Side-chain swaps in a minibinder against an alphaproteobacterial monooxygenase

The starting design was a minibinder of 69 residues, modelled with its third helix lying across a largely helical face of a monooxygenase from Alphaproteobacteria. The structures and the effects on binding described here all came from computation, and none was measured in an experiment.

The target sequence was: MCHARCSRRCRAGEGEPTMSQTVVTVTYRLRVPVEAFRARARAVAERIAETPGLAWKIWGLEPETGEGTSLYLFRDAGSAAAFASGPVLAALRDGPAERVEIRLAPVEAGLSAVTRAASALA

The starting binder sequence was: EIIIKGVTFEELKELVKEKLREKGLDEKEEDADELMEKFREEMKHKKLENLSVDQIVENFILATLIYPQ

Modelled complex:
């Protein structure tokens, strides 16, 4: 490590690699019948599981209104950003859903552990 | 004229369509073209450093499955 010498900034320049886990939330309203969406979503879920950097996804969907809330945990911020700005969520917005809103935030691991999320973050 | 990790955007479209044919999803090729053309301009501003070409192709395959046709 380069503390001693250095400038404290031994490399402070840009350095902090972002190792932090990142949550992505996506909310939307389906413009197609919920059952049509569900029929396709099963095949989509298998491929979403292969998303680079994804630890898991929780699918929330209100069957009566078609309002969806999905929660993704990514192992690092770069993977989360690549997914959030990629073609998959664009296809959701241009296809079966409207009012698609995407939020990213680094995980607050300490607070999350207090509310029993440590194993979900492991 | 976008070059992504040594591959032009047109080459990327051909890779996506080739992969669709391998998966028996030939009927989705026009949807993939349309989707990718809509995304062409956004690729100029995206950070793709963390993804291989194969991963980018698979993302477009997945997006094509979502995109209504």

At the centre of the interface, binder L62 and I66 lay in a mostly nonpolar patch that included target V44, I48, V88, A91 and L92. Binder F39, N59, F60 and A63 gathered around target P87. Target R47 formed a salt bridge with binder E58 and also had binder K23 close by. Each variant was ranked against the reference, meaning the best design up to that step, and its swaps were carried forward only if it ranked higher.

The first step was N50→K, at a binder loop residue that only grazed target D76, G78 and S79. The target was predicted to find this variant a looser partner, and the starting design remained the reference. The lysine could not be placed reliably, so its contacts offered no explanation.

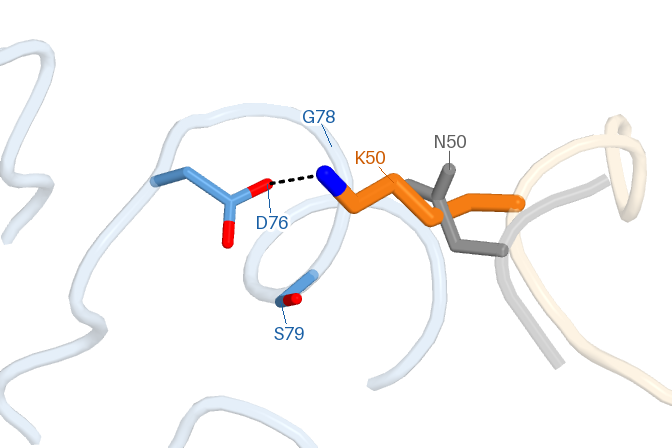
The N50→K swap, with the old side chain in gray, the new one in orange, and target D76, G78 and S79 in blue. Each close-up shows one of several predicted models, with close polar atoms joined by dashes; the description keeps to bonds found in a majority of the models.

Next came K23→E in the first helix, where the lysine held its positive charge near that of target R47. In predicted binding the variant was greatly improved, and it became the reference. E23 formed a salt bridge with the arginine, while contacts along the third helix rearranged, with binder L65 reaching target V44 and binder Y67 reaching target F37. Replacing a repulsion with an attraction was the likely source of the gain.

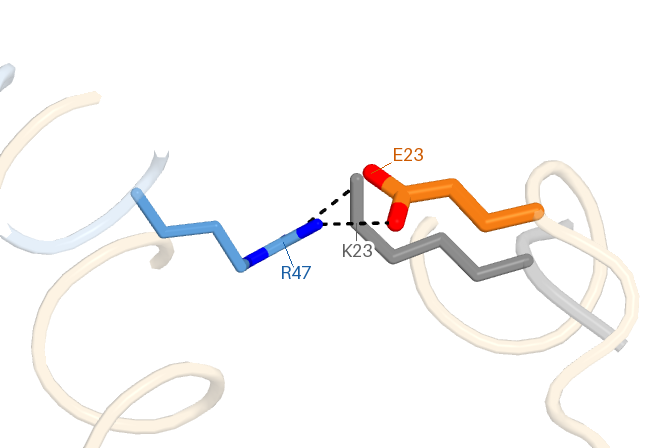
The K23→E swap beside target R47.

The swap K46→M changed a loop lysine that rested against target S85 and hydrogen-bonded to its backbone. Computed binding went up, and the swap was kept. The methionine lay along target S85, G86 and P87, and the binder shifted its pose, with the backbone of its K47 now hydrogen-bonding to target S85 and its F39 and I66 meeting target A91. The benefit may have come from losing the lysine and reseating the loop as much as from the methionine itself.

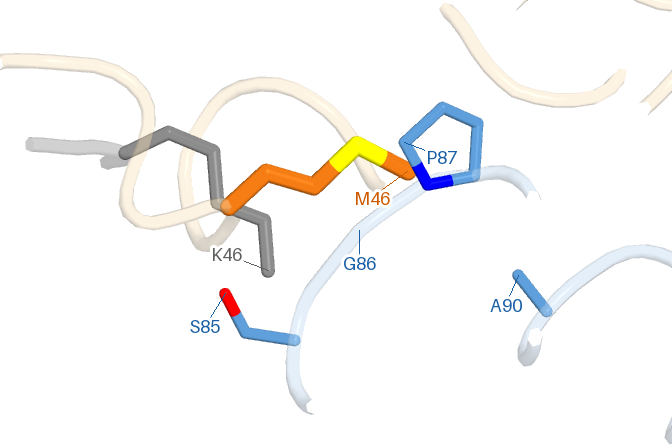
The K46→M swap with target S85, G86, P87 and A90.

K28→Y and P68→A were made together. The loop residue K28 sat near the like charge of target R40, while P68, in the third helix, had no lasting contact with the target. The edited binder was expected to bind more strongly, and both swaps entered the reference. Y28 lay against target R40, and the backbone of A68 hydrogen-bonded to the same arginine. Relief of charge repulsion and a less constrained helix end were both plausible causes, but neither swap was tested alone.

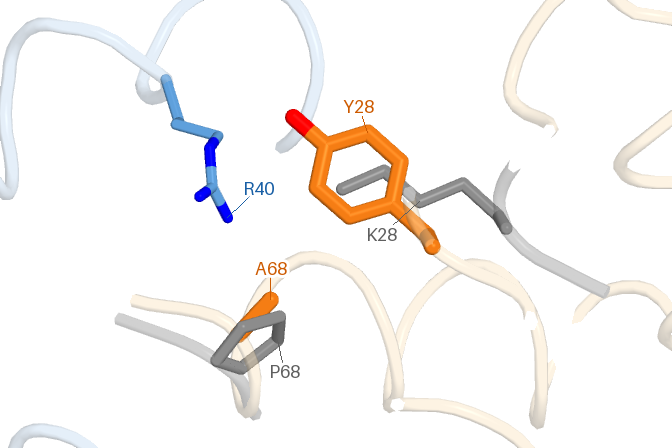
The K28→Y and P68→A swaps around target R40.

At the binder's C terminus, Q69→K replaced a glutamine that touched target F37. Modelled affinity stayed about level with the reference, so the glutamine was retained. The lysine made only glancing contact with target R40, which suggested that the contact it gave up had contributed little.

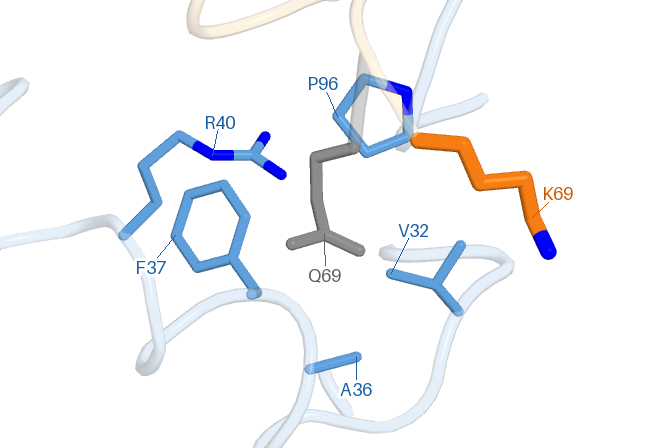
The Q69→K swap with target V32, A36, F37, R40 and P96.

Another step combined E23→F with L62→M. E23 had been salt-bridged to target R47, and L62 had nestled among target V44, R47, I48 and V88. The pair made the binder a looser partner in the prediction and was set aside. F23 touched the arginine but offered it no opposite charge, and M62 lost target V44 while keeping the leucine's other neighbours. The missing charge, a poorer fit in the nonpolar patch, or both could have been responsible.

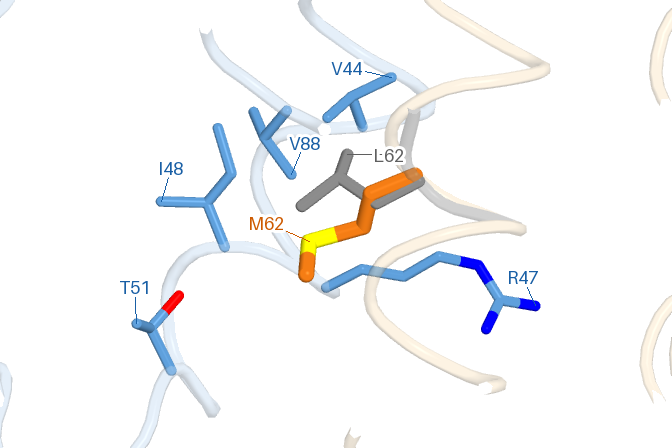
The L62→M swap among target V44, R47, I48, T51 and V88.

In the third helix, E58→F replaced the other glutamate paired with target R47. Predicted binding was impaired, and E58 stayed. The ring spread over target R47, E50, T51 and P52, but this wider contact apparently did not make up for the salt bridge. A partly charged surface of this kind probably suited a carboxylate better than an aromatic ring.

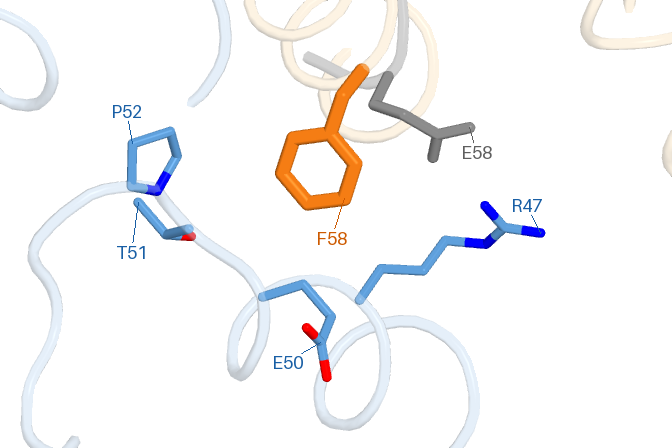
The E58→F swap with target R47, E50, T51 and P52.

Further along that helix, Y67→Q exchanged a tyrosine that leaned on target D94. Computed binding stayed put, and the swap was not adopted. The glutamine touched target A91 and D94, and binder K38 gained a salt bridge to that aspartate, while binder L35 lost target A91. Either the ring was dispensable or these changes offset one another.

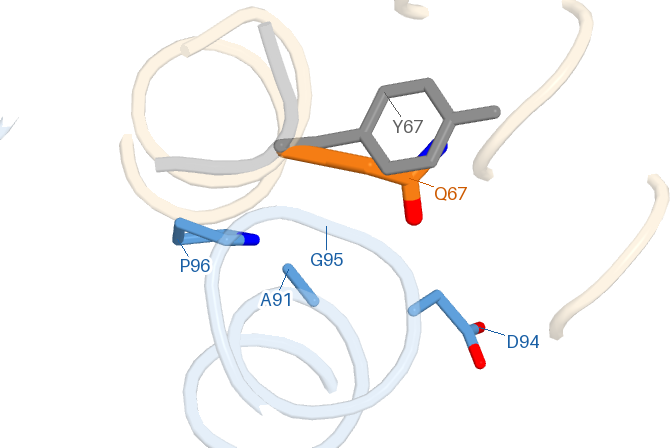
The Y67→Q swap with target A91, D94, G95 and P96.

The swap N59→Q lengthened a third-helix side chain that sat against target P87. So edited, the binder was predicted to hold the target more strongly, and it became the reference. Q59 kept the proline contact and also reached target V88, and binder M46 gained contact with target S85. The extra methylene probably let the residue fill more of the interface while keeping its polar amide.

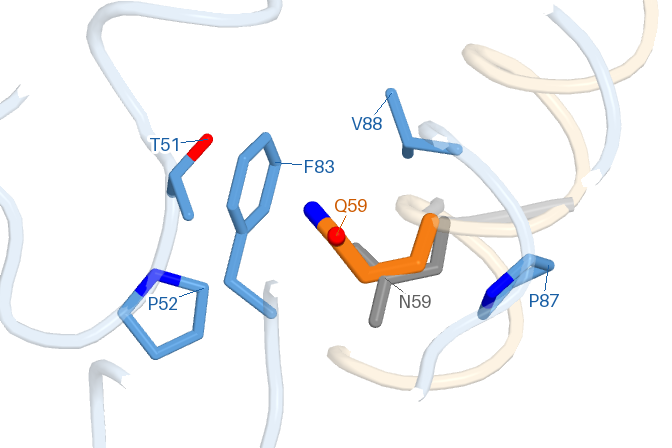
The N59→Q swap with target T51, P52, F83, P87 and V88.

I61→V then trimmed a third-helix residue that only brushed target R47. Predicted affinity held roughly level, and the isoleucine remained. The valine was just as marginal to the arginine, although binder Y67 picked up target G95. The deleted methyl group seemed to have done little at the interface.

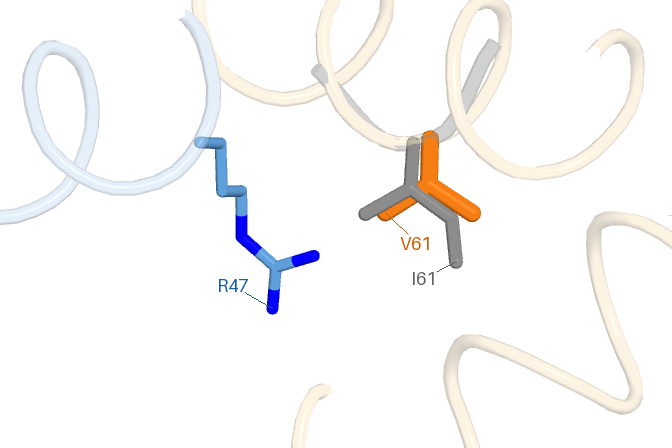
The I61→V swap near target R47.

I61→Y and I66→F together placed aromatic rings on the third helix. I61 had scarcely reached target R47, whereas I66 had been seated among target V44, A91, L92 and P96. The target was predicted to find this variant a far looser partner, and neither swap was kept. Y61 lay against target R47, and F66 exchanged target A91, L92 and P96 for F37, A41, I48 and V88 while still touching V44. Binder L62 lost target V88, binder Y28 lost target R40, and binder K19 came near the like charge of target R47. The added bulk may have disturbed the seating of the helix, though the share of each swap was unresolved.

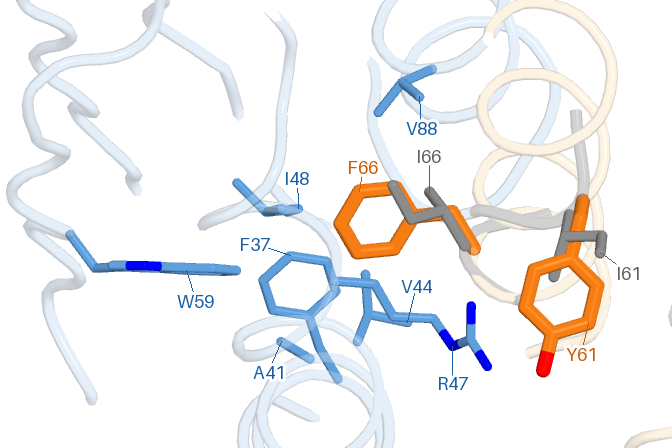
The I61→Y and I66→F swaps with target F37, A41, V44, R47, I48, W59 and V88.

Q69→F returned to the terminal glutamine, which in this reference touched target F37 and P96. In modelled binding the variant was essentially unchanged, and it was not carried forward. The phenylalanine added target R40 and V44 to those contacts, but binder Y28 came away from R40, so one contact may simply have been traded for another.

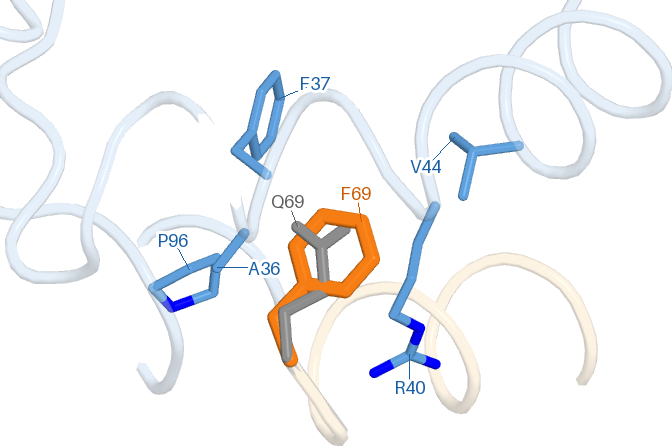
The Q69→F swap with target A36, F37, R40, V44 and P96.

Q69→I put a branched aliphatic side chain in place of the same glutamine, beside target F37 and P96. Predicted binding hardly moved, and the reference stood. The isoleucine retained both neighbours and added target R40. With amide, basic, aromatic and aliphatic residues ranking alike, the chain end was perhaps too mobile for its contacts to matter much.

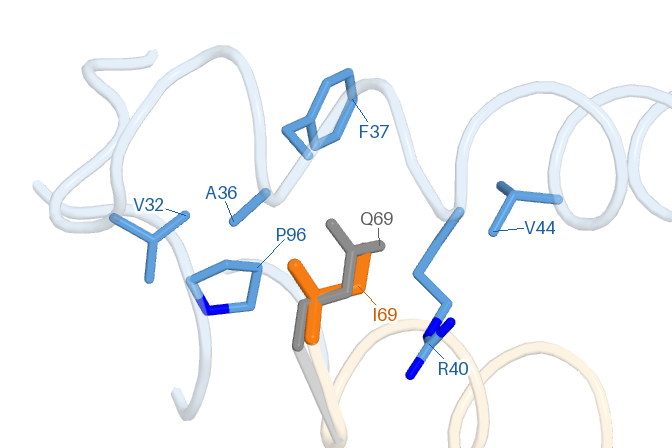
The Q69→I swap with target V32, A36, F37, R40, V44 and P96.

One residue earlier, A68→Y enlarged the alanine whose backbone hydrogen-bonded to target R40. The edited binder was expected to bind about as strongly as before, so the alanine stayed. The tyrosine made the same backbone bond, consistent with an interaction that needed no help from a large side chain.

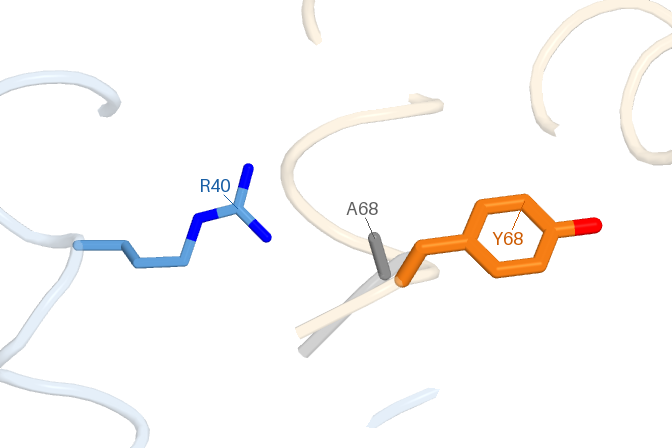
The A68→Y swap beside target R40.

M46→S shortened the loop methionine that stretched along target S85, G86 and P87. Computed affinity rose relative to the reference, and the serine was carried forward. It touched only target S85, but the binder's second helix made new contacts: E42 formed a salt bridge with target R93, K38 met target D94, and F39 exchanged target A91 for G86. Serine thus outranked methionine, which had outranked lysine. One reading was that the site preferred an uncharged residue, and that a small one also let the neighbouring helix settle more favourably.

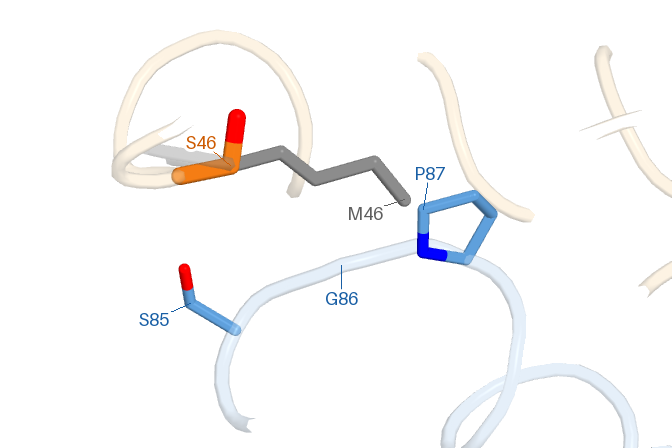
The M46→S swap with target S85, G86 and P87.

Early in the third helix, Q55→M replaced a glutamine resting on target P52. By prediction, the target found this a much unchanged partner, and the glutamine was retained. The methionine rested on the same proline, suggesting that a side chain of this length served whether or not its tip was polar.

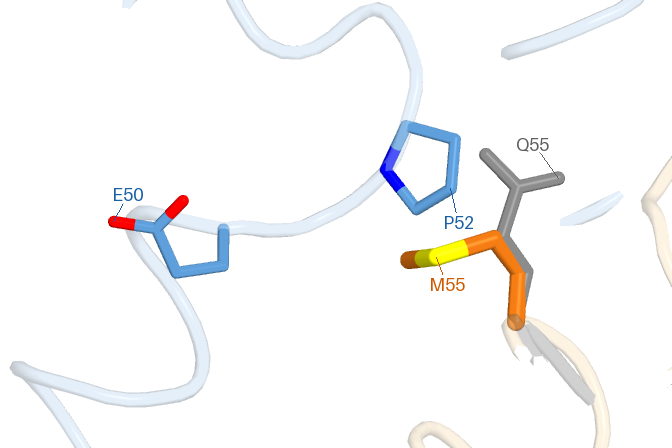
The Q55→M swap with target E50 and P52.

F39→L and K47→N were tested as a pair. F39, in the second helix, covered target G86, P87 and A90, while the loop residue K47 touched target A81 and bonded through its backbone to target S85. Predicted binding was about the same, and neither swap was adopted. L39 still reached target P87 and A90, N47 preserved the backbone bond, and binder M43 moved onto target G86 and P87. That methionine may have compensated for the missing ring.

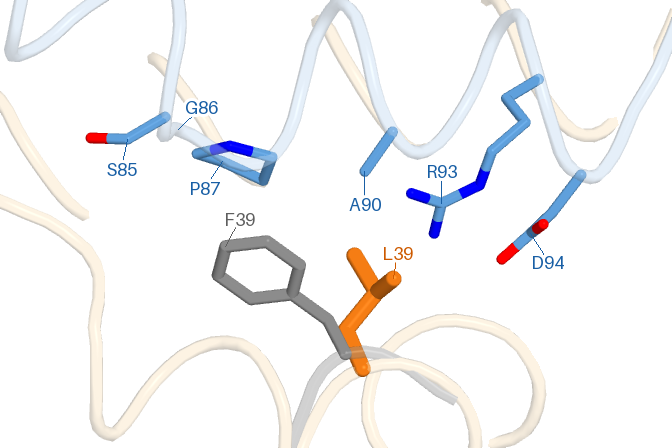
The F39→L swap with target S85, G86, P87, A90, R93 and D94.

I66→M removed the branching from the residue lodged among target V44, A91, L92 and P96. Modelled binding stayed about where it was, and I66 remained. The methionine kept only target A91 and L92, while binder I61 gained contact with target R47. A flexible nonpolar chain appeared sufficient here, possibly because it still occupied the same side of the patch.

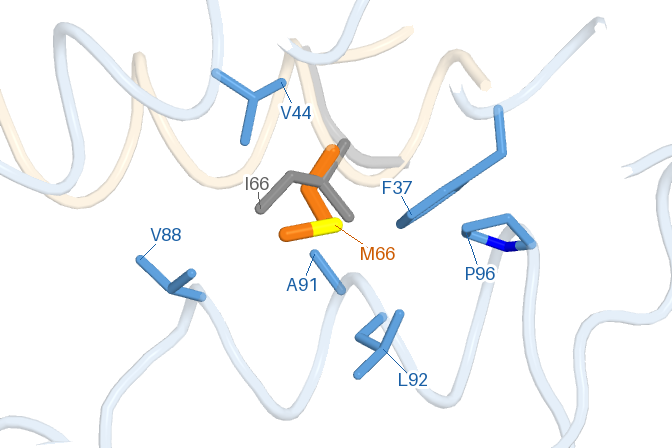
The I66→M swap among target F37, V44, V88, A91, L92 and P96.

E23→D shortened the first-helix glutamate that was salt-bridged to target R47. The edited binder was predicted to bind about as strongly, and the glutamate was kept. The aspartate scarcely reached the arginine, while elsewhere binder K38 formed a salt bridge with target D94 and binder F39 shifted towards target A91 and D94. The earlier gain at this position may therefore have owed more to replacing the positive charge than to the bridge itself, although the new contacts could have masked a loss.

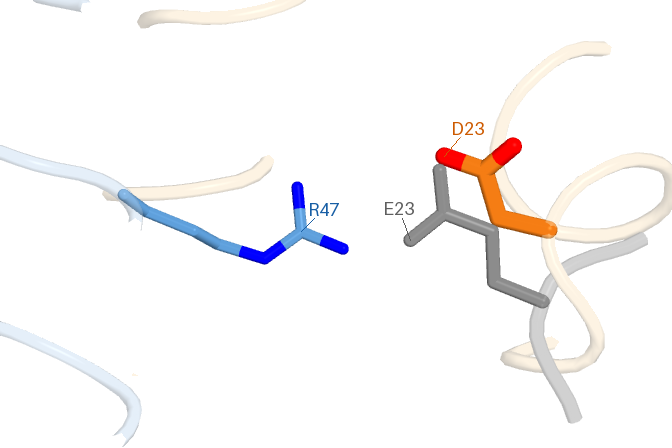
The E23→D swap beside target R47.

The best design of the series was the reference established by M46→S. Relative to the start it carried K23→E, K28→Y, K46→S, N59→Q and P68→A. It ranked far above the starting design in predicted binding, and its interface was modelled with confidence.

Its sequence was: EIIIKGVTFEELKELVKEKLREEGLDEYEEDADELMEKFREEMKHSKLENLSVDQIVEQFILATLIYAQ

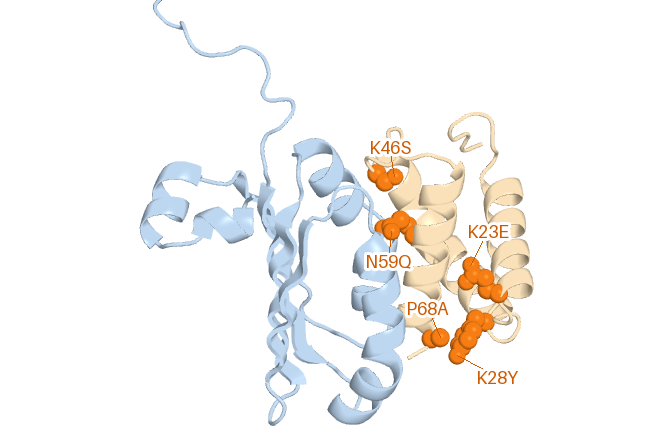
The whole final complex, with the target in pale blue, the binder in pale orange, and the side chains that differ from the start as orange spheres.

Taken together, the predictions favoured a binder that respected the target's arginines. Near target R47 they preferred an acidic residue of either length at binder position 23, and glutamate over phenylalanine at 58. Near target R40 they preferred binder Y28 and A68, as a pair, to lysine and proline. The nonpolar centre was carried by binder L62 and I66, with methionine tolerated at 66. Around target S85 to V88, the favoured arrangement was a small uncharged residue at binder position 46, a glutamine at 59 long enough to reach the valine, and nonpolar cover for the proline from positions 39, 60 and 63.

The predictions argued against lysine at binder positions 23, 46 and 50, against combining F23 with M62, and most strongly against aromatic rings at both 61 and 66. Binder positions 55, 67 and 69 accepted every swap tried, as did 68 once its proline was gone. Extra contact at these margins brought no evident benefit, and the computed gains lay instead in compatible charge and in side chains sized to their sites.